User: How can a small helical protein grip a surface that mixes greasy side chains and exposed tyrosines with polar and charged groups? The target is a DUF1572 domain-containing protein from Chengkuizengella, and the starting design is a 64-residue minibinder.

Target sequence: MGKHYLETVIQNFEGLKSLGERAIIQVDESHINFSENENSNSVSIIVKHLHGNMKSRWEHFLEVDGESSGRNRDSEFEGSIHTKEELFSIWNEGWDFVFNAIHNLEENDLNKIITIRSQPLTVIQAIQRQVSHYSYHVGQIVYLSKLLSSSWDSLSIPKGKSKEFNKRMMNKNT

Starting binder: SRFDWLLNGDNEGLMASFMQAIAYLENGNDESAQRVLNQFTDDQLRQFREFAADFFGEDFLESR

This is the structural model for those sequences.
Amino acid sequence: MGKHYLETVIQNFEGLKSLGERAIIQVDESHINFSENENSNSVSIIVKHLHGNMKSRWEHFLEVDGESSGRNRDSEFEGSIHTKEELFSIWNEGWDFVFNAIHNLEENDLNKIITIRSQPLTVIQAIQRQVSHYSYHVGQIVYLSKLLSSSWDSLSIPKGKSKEFNKRMMNKNT
Amino acid sequence: SRFDWLLNGDNEGLMASFMQAIAYLENGNDESAQRVLNQFTDDQLRQFREFAADFFGEDFLESR
């Protein structure tokens, strides 16, 4: 039950990381800092935001009591990202914080209470907040990457030829 | 563009749900993907299909 939940969340995070990577691969390096206007985010800004959030939430994920003194400020990249190599380095480090933490969780950690910005949450609730947060931002990355690529290959690498399976899931709901 | 309404703050939850479903389908976790899809309205399912076809290919949902 709790082990199944953790496996399912890990699968979702792995899928999100893979989708984001395959989207970013298709963005021209000259466009990684492009934003349409002052109110829109570039791919680089979204990756920096994700990295800062991932480090802040996951680096000391279960340390409720041990963090009472001198709340550490979020570690953020403050410089500009100039290359896709730099971008992927920041991307991968962010996801490393996530996977290192979630792989070290045990089933009896899931109902523990932690605090995020003075709000008490169960570990499950905290994980689900991050699932939603990362899903949205990877969606932003996918959208922007297609907009900014000179040629777009679909993000899905063929998983097989089970067309009836997908059709059943979608058509039965109509 | 055709999908920038999903980037609107009011629609962040829907974009997140679209991407959760896509990520589950990518990893073959069809049970979890179906649970996400079951929460969509008919309009949201139509919009999800259009989104998936545009970014992941016309046959993405039919081939899975």

Model: It has to cover the nonpolar patches without leaving polar groups stranded, across a site made mostly of helices with an adjoining loop. Every structure and binding outcome here is computed, and none is measured.

User: Take the mutant L7→P/Q34→R. Binder L7, in helix 1, lies against target Q140 and Y143, with a backbone hydrogen bond to Y136. Binder Q34 has no steady contact.

Model: The pair is predicted to be severely damaging. P7 keeps the hydrogen bond and target Y143 but loses Q140, and binder D4 leaves Y143. R34 stays off the target. Proline may distort the helix, though the swaps are not separated.

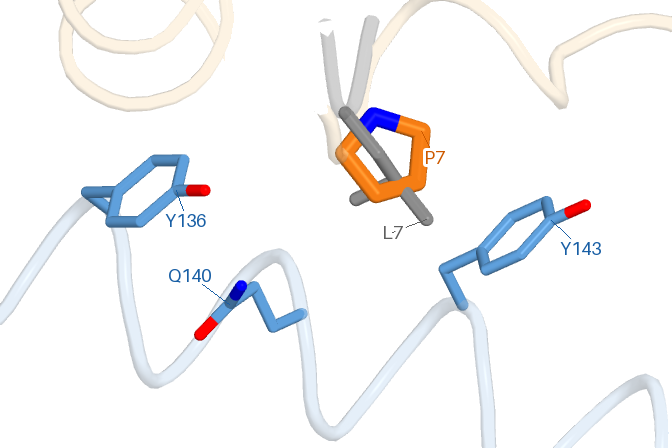
L7→P near target Y136, Q140 and Y143, with the old side chain gray, the new one orange and target residues blue. Here and below, any dashes link polar atoms that lie close in one sampled model; the text follows the consensus of the predictions, so the two can differ.

User: What about N27→Q/D54→E? Binder N27, in helix 2, hydrogen-bonds to the backbone of target Q11. Binder D54, in helix 4, has a salt bridge and a backbone hydrogen bond to target K146.

Model: This is predicted to strengthen binding, and it becomes the best design so far. The pose shifts. Q27 trades its hydrogen bond for wider contact with target Q11, E14 and G15. E54 loses its backbone bond but rests against target K146, keeping the salt bridge, and binder E26 gains a hydrogen bond to target S18. Each swap adds a methylene, so extra reach may help at either position.

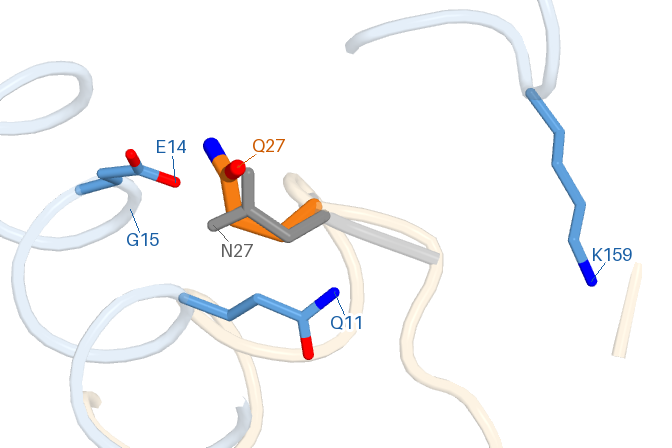
N27→Q with target Q11, E14, G15 and K159.

User: On that design, consider A23→K/F55→N. Binder A23 sits against target G15 and L16. Binder F55 covers target V142, Y143 and K146, and hydrogen-bonds through backbone to W152 and L155.

Model: A large loss is predicted, and no reliable complex emerges. Lysine may crowd a snug spot, while asparagine cannot replace a broad nonpolar ring. Either could be responsible.

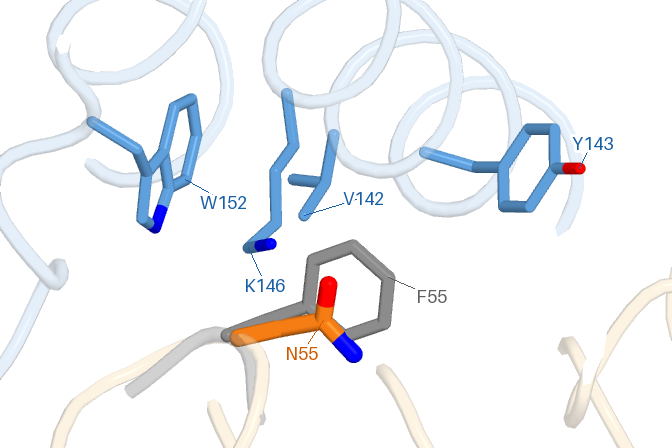
F55→N laid onto the earlier pose, beside target V142, Y143, K146 and W152.

User: And M15→F/N29→D? Binder M15, in helix 2, touches target Y136 and G139. Binder loop residue N29 hydrogen-bonds to target Q11.

Model: The pair is predicted to be tolerated, with no clear gain, so it is not kept. In a shifted pose, F15 covers the same residues, D29 touches target Q11 without the hydrogen bond, and binder L7 loses target Q140. A ring seems an adequate substitute for methionine here.

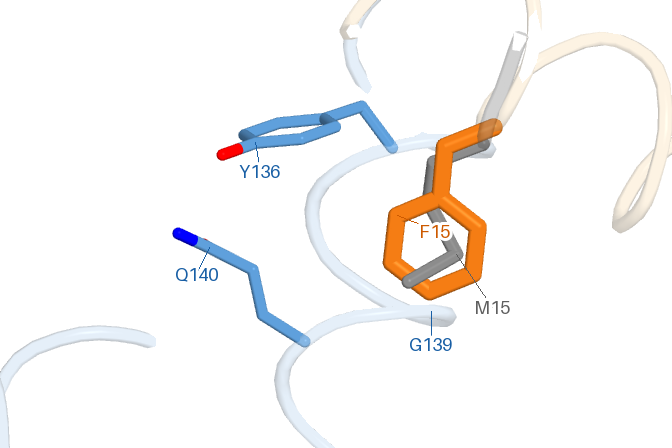
M15→F with target Y136, G139 and Q140.

User: How does R35→I/F56→W fare? Binder R35 only grazes target H4. Binder F56 lies on target L19, V142 and L155, and shares a backbone hydrogen bond with S156.

Model: It is predicted to weaken binding. I35 has no steady contact. W56 keeps the nonpolar partners but loses the backbone bond, and binder E26 loses target S18 and L19. Binder E54 and F55 gain contacts, yet the larger ring may displace other neighbors.

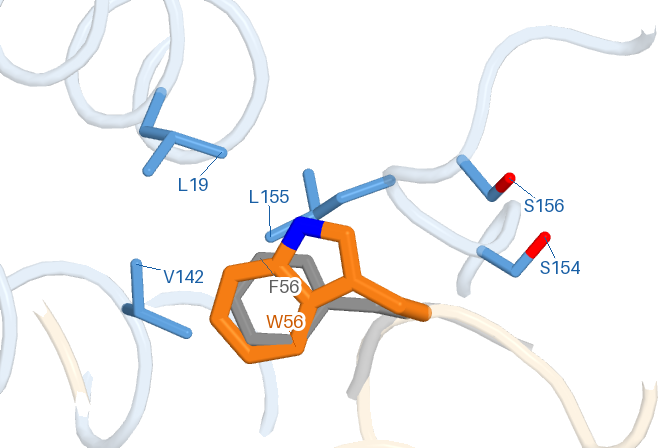
F56→W with target L19, V142, L155 and S156.

User: Consider N29→L/F55→V. Binder N29 bonds to target Q11, and binder F55 spans target V142, Y143 and K146.

Model: The predicted loss is large. L29 leaves the target, and V55 retains only a backbone bond to target W152. Other contacts rearrange, with some lost along binder helix 2. Valine is probably too short for this patch. Since binder position 29 gave up its hydrogen bond earlier without evident cost, suspicion falls mainly on V55.

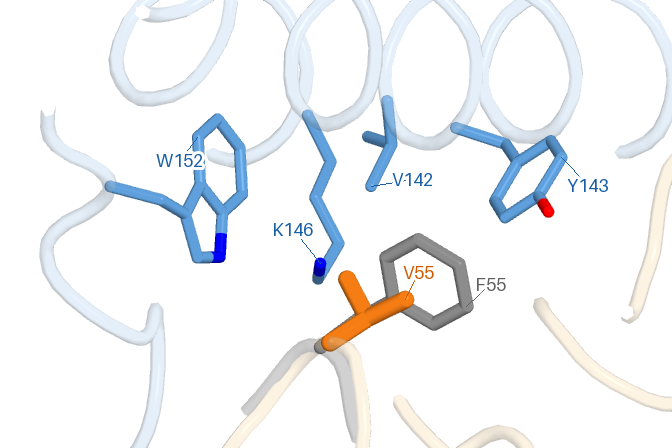
F55→V with target V142, Y143, K146 and W152.

User: What happens with M15→F/A23→V? Binder M15 touches target Y136 and G139, and binder A23 touches target G15 and L16.

Model: The combination is predicted to be advantageous, and both swaps join the best design so far. F15 keeps those partners, and V23 adds target N12. As the pose shifts, binder Q20 gains hydrogen bonds to target N12 and S135, and binder Q27 to the Q11 backbone. Binder Y24 loses its contacts, and E26 its bond to target S18. F15 brought no gain with D29, so valine filling space beside the target glycine is a plausible cause, though it is never tried alone.

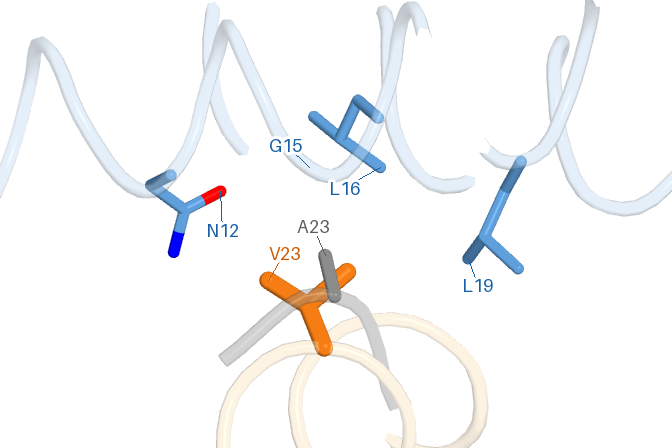
A23→V with target N12, G15, L16 and L19.

User: From there, take A16→I/F60→L. Binder A16 nestles against target S132 and Y136. Binder F60, in helix 5, rests on target S156.

Model: This is predicted to weaken binding sharply, and no dependable pose is found. Alanine lets helices approach closely, so branched isoleucine may wedge them apart. The smaller side chain at binder position 60 could also contribute.

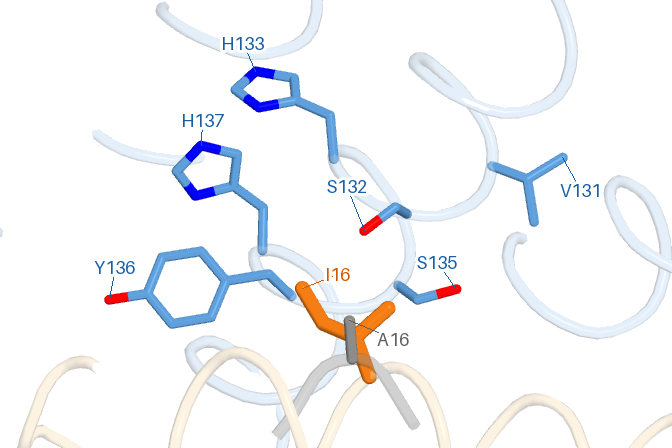
A16→I laid onto the earlier pose, near target S132, S135 and Y136.

User: What of F3→I/I22→V? Binder F3 lies on target Y143, and binder I22 on target L19.

Model: A loss is predicted. Both new side chains only brush their partners, and binder S1 loses its hydrogen bond to target Y143. Both swaps shrink a nonpolar group, which probably loosens the fit.

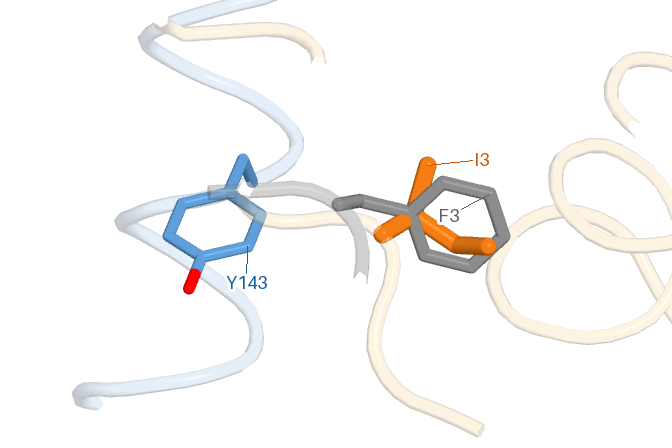
F3→I with target Y143.

User: And N8→T/N29→D? Both are binder loop residues with no steady target contact in the best design so far.

Model: Predicted binding is essentially unchanged, and the swaps are not kept. Neither new residue engages the target, though binder S1 adds contact with target Y143. These positions appear to accept modest polar changes.

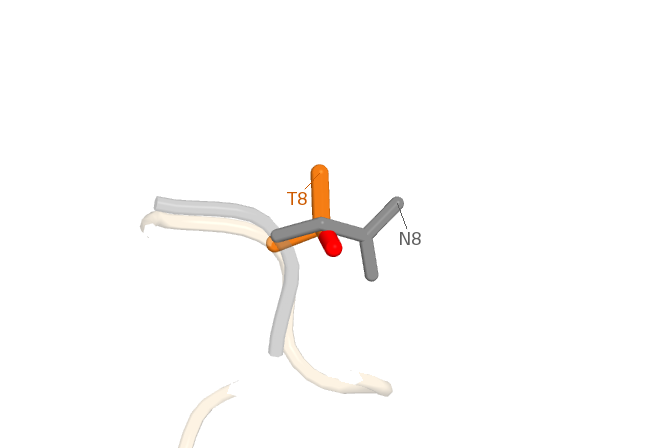
N8→T, with no target residue close enough to be drawn.

User: Consider L7→Y/E26→D. Binder L7 touches target Q140 and Y143, with a backbone bond to Y136. Binder E26 forms a salt bridge with target R22.

Model: The mutant is predicted to be damaging. D26 preserves the salt bridge, but Y7 keeps only target Y143. Binder F15 and F56 pick up target Q140 and V142, respectively. Leucine's shape may suit this spot better than a long ring does, although the shorter acid could share the blame.

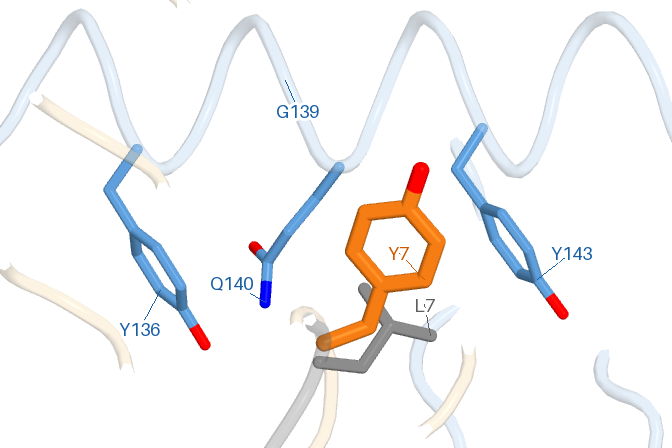
L7→Y with target Y136, G139, Q140 and Y143.

User: How about M19→Q/F60→S? Binder M19 lies across target S135, V138 and G139, and binder F60 against target S156.

Model: The predictions show a heavy loss, with no trustworthy binding arrangement. Both swaps make a nonpolar residue polar. Burying an amide in methionine's place may be costly, and serine might also weaken the binder's own packing.

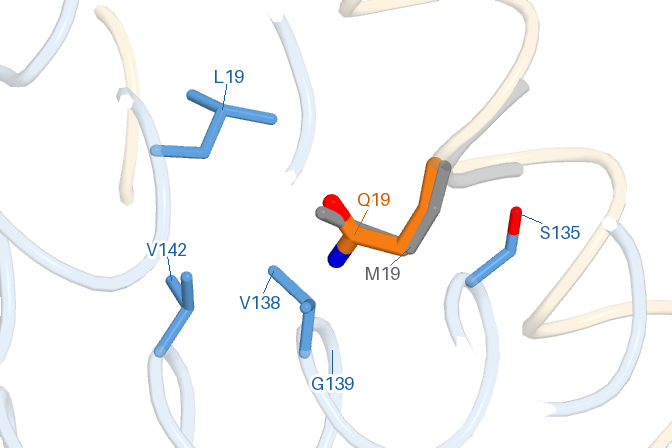
M19→Q with target L19, S135, V138, G139 and V142.

User: Take E12→Y/V23→I. Binder E12 leans on target Y136, and binder V23 on target N12, G15 and L16.

Model: These swaps are predicted to be tolerated, leaving the best design so far in place. Y12 adds a hydrogen bond to the target H133 backbone, while I23 and binder M19 both reach target L19. There seems to be room for these larger side chains, but the added contacts bring no evident benefit.

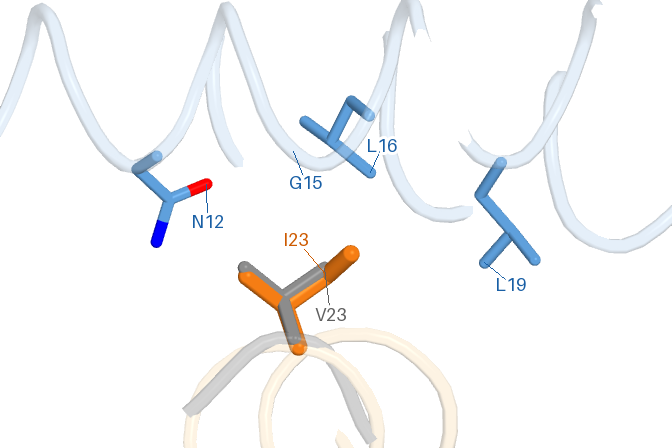
V23→I with target N12, G15, L16 and L19.

User: What about E12→D/F60→L? Binder E12 touches target Y136, and binder F60 touches target S156.

Model: Binding is predicted to weaken. D12 gains a hydrogen bond to target Y136, L60 still touches S156, and binder F56 gains contacts, so the interface does not explain the loss. A pose survives with L60 here, which suggests that A16→I contributed to the earlier, larger predicted loss.

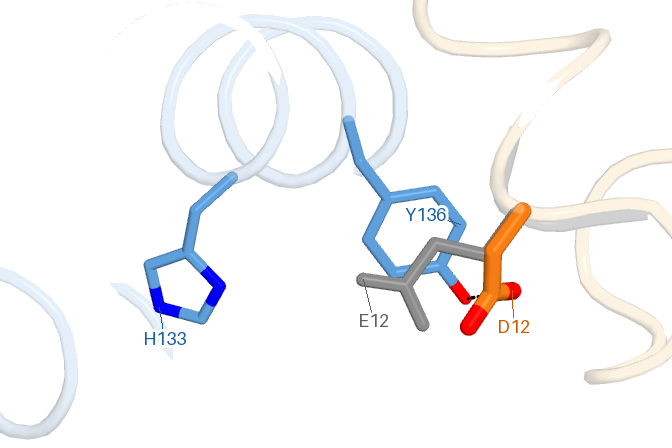
E12→D with target H133 and Y136.

User: And Q20→Y/E54→M? Binder Q20 hydrogen-bonds to target N12 and S135 and touches V131. Binder E54 pairs with target K146.

Model: Predicted binding falls steeply. Y20 lies on target V131, S132 and S135, but exchanges the glutamine's hydrogen bonds for one to S132. M54 touches target K146 without a salt bridge. Added bulk apparently cannot replace matched polar groups, though each swap's share is unknown.

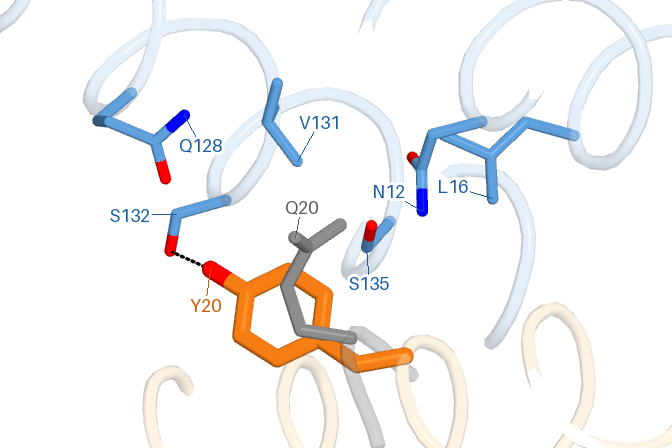
Q20→Y with target N12, V131, S132 and S135.

User: Consider M19→N/F55→Y. Binder M19 covers target S135, V138 and G139. Binder F55 covers target V142, Y143 and K146.

Model: This pair is predicted to be damaging. Y55 keeps all the phenylalanine's contacts. N19 bonds to the target S135 backbone but loses V138 and G139, and the binder's N-terminus rearranges around target Y143. Lost nonpolar coverage at binder position 19 is the likelier cause.

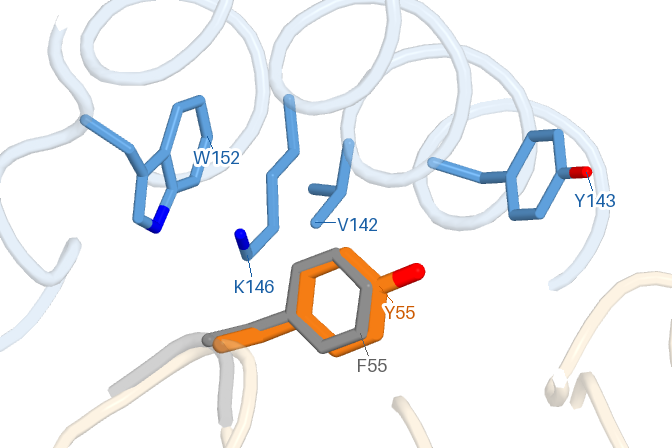
F55→Y with target V142, Y143, K146 and W152.

User: How does Q20→L/E54→A do? Binder Q20 bridges target N12 and S135, and binder E54 has its salt bridge to target K146.

Model: The result is a predicted loss. L20 touches only target V131, A54 just skims target K146 and W152, and binder L7 loses its backbone bond to target Y136. Removing polar partners again seems costly, but these two positions change together, so neither is singled out.

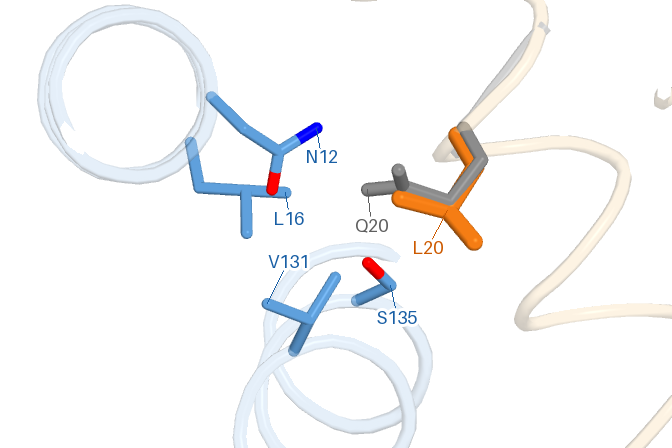
Q20→L with target N12, L16, V131 and S135.

User: What about E26→F/F55→Y? Binder E26 pairs with target R22, and binder F55 lies over target V142, Y143 and K146.

Model: The mutant is predicted to be neutral and is not kept. F26 trades the salt bridge for contact with target L19, S156 and I157, perhaps an even exchange, while binder F60 loses S156. Y55 again preserves the ring's contacts, which supports M19→N as the source of the earlier predicted loss.

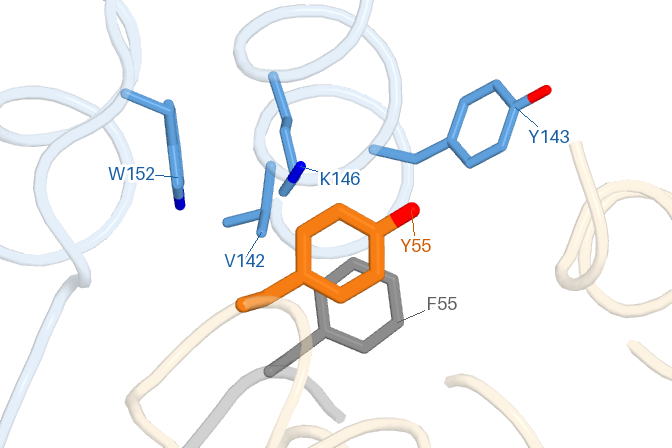
F55→Y alongside target V142, Y143, K146 and W152.

User: Which design is best overall?

Model: The one carrying M15→F/A23→V/N27→Q/D54→E. It is predicted to bind far better than the start, with a confidently modelled interface.

Its sequence: SRFDWLLNGDNEGLFASFMQAIVYLEQGNDESAQRVLNQFTDDQLRQFREFAAEFFGEDFLESR

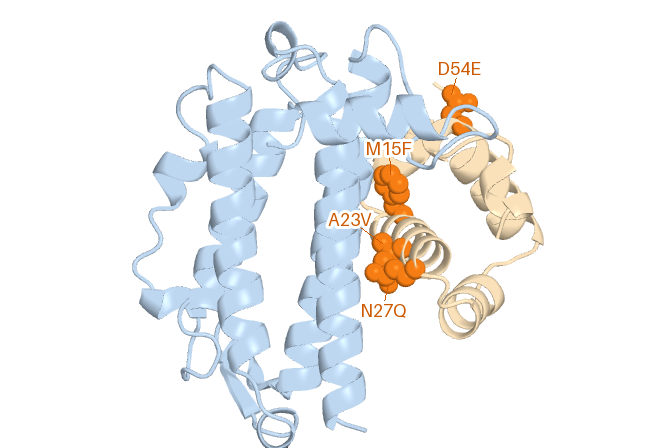
The whole final complex, with the target pale blue, the binder pale orange and side chains that differ from the start as orange spheres.

User: What does this target want from a binder?

Model: The swaps come in pairs, so preferences at single positions are inferences. Along binder helix 2, the predictions favor close nonpolar packing: phenylalanine or methionine at 15 against target Y136 and G139, a small alanine at 16, methionine at 19 over target V138 and G139, isoleucine at 22, and valine or isoleucine at 23 beside target G15. They also favor binder F3 and L7 around target Y143, phenylalanine or tyrosine at 55 over target V142, Y143 and K146, and phenylalanines at 56 and 60 by the target loop.

The favored polar partners are binder Q20 for target N12 and S135, Q27 for target Q11, and E54 for target K146. Binder positions 8, 26 and 29 appear more forgiving. The predictions argue against proline or tyrosine at binder position 7, bulk at 16, amides at 19, lysine at 23, small residues at 55, tryptophan at 56, and stripping the polar groups from 20 and 54 together.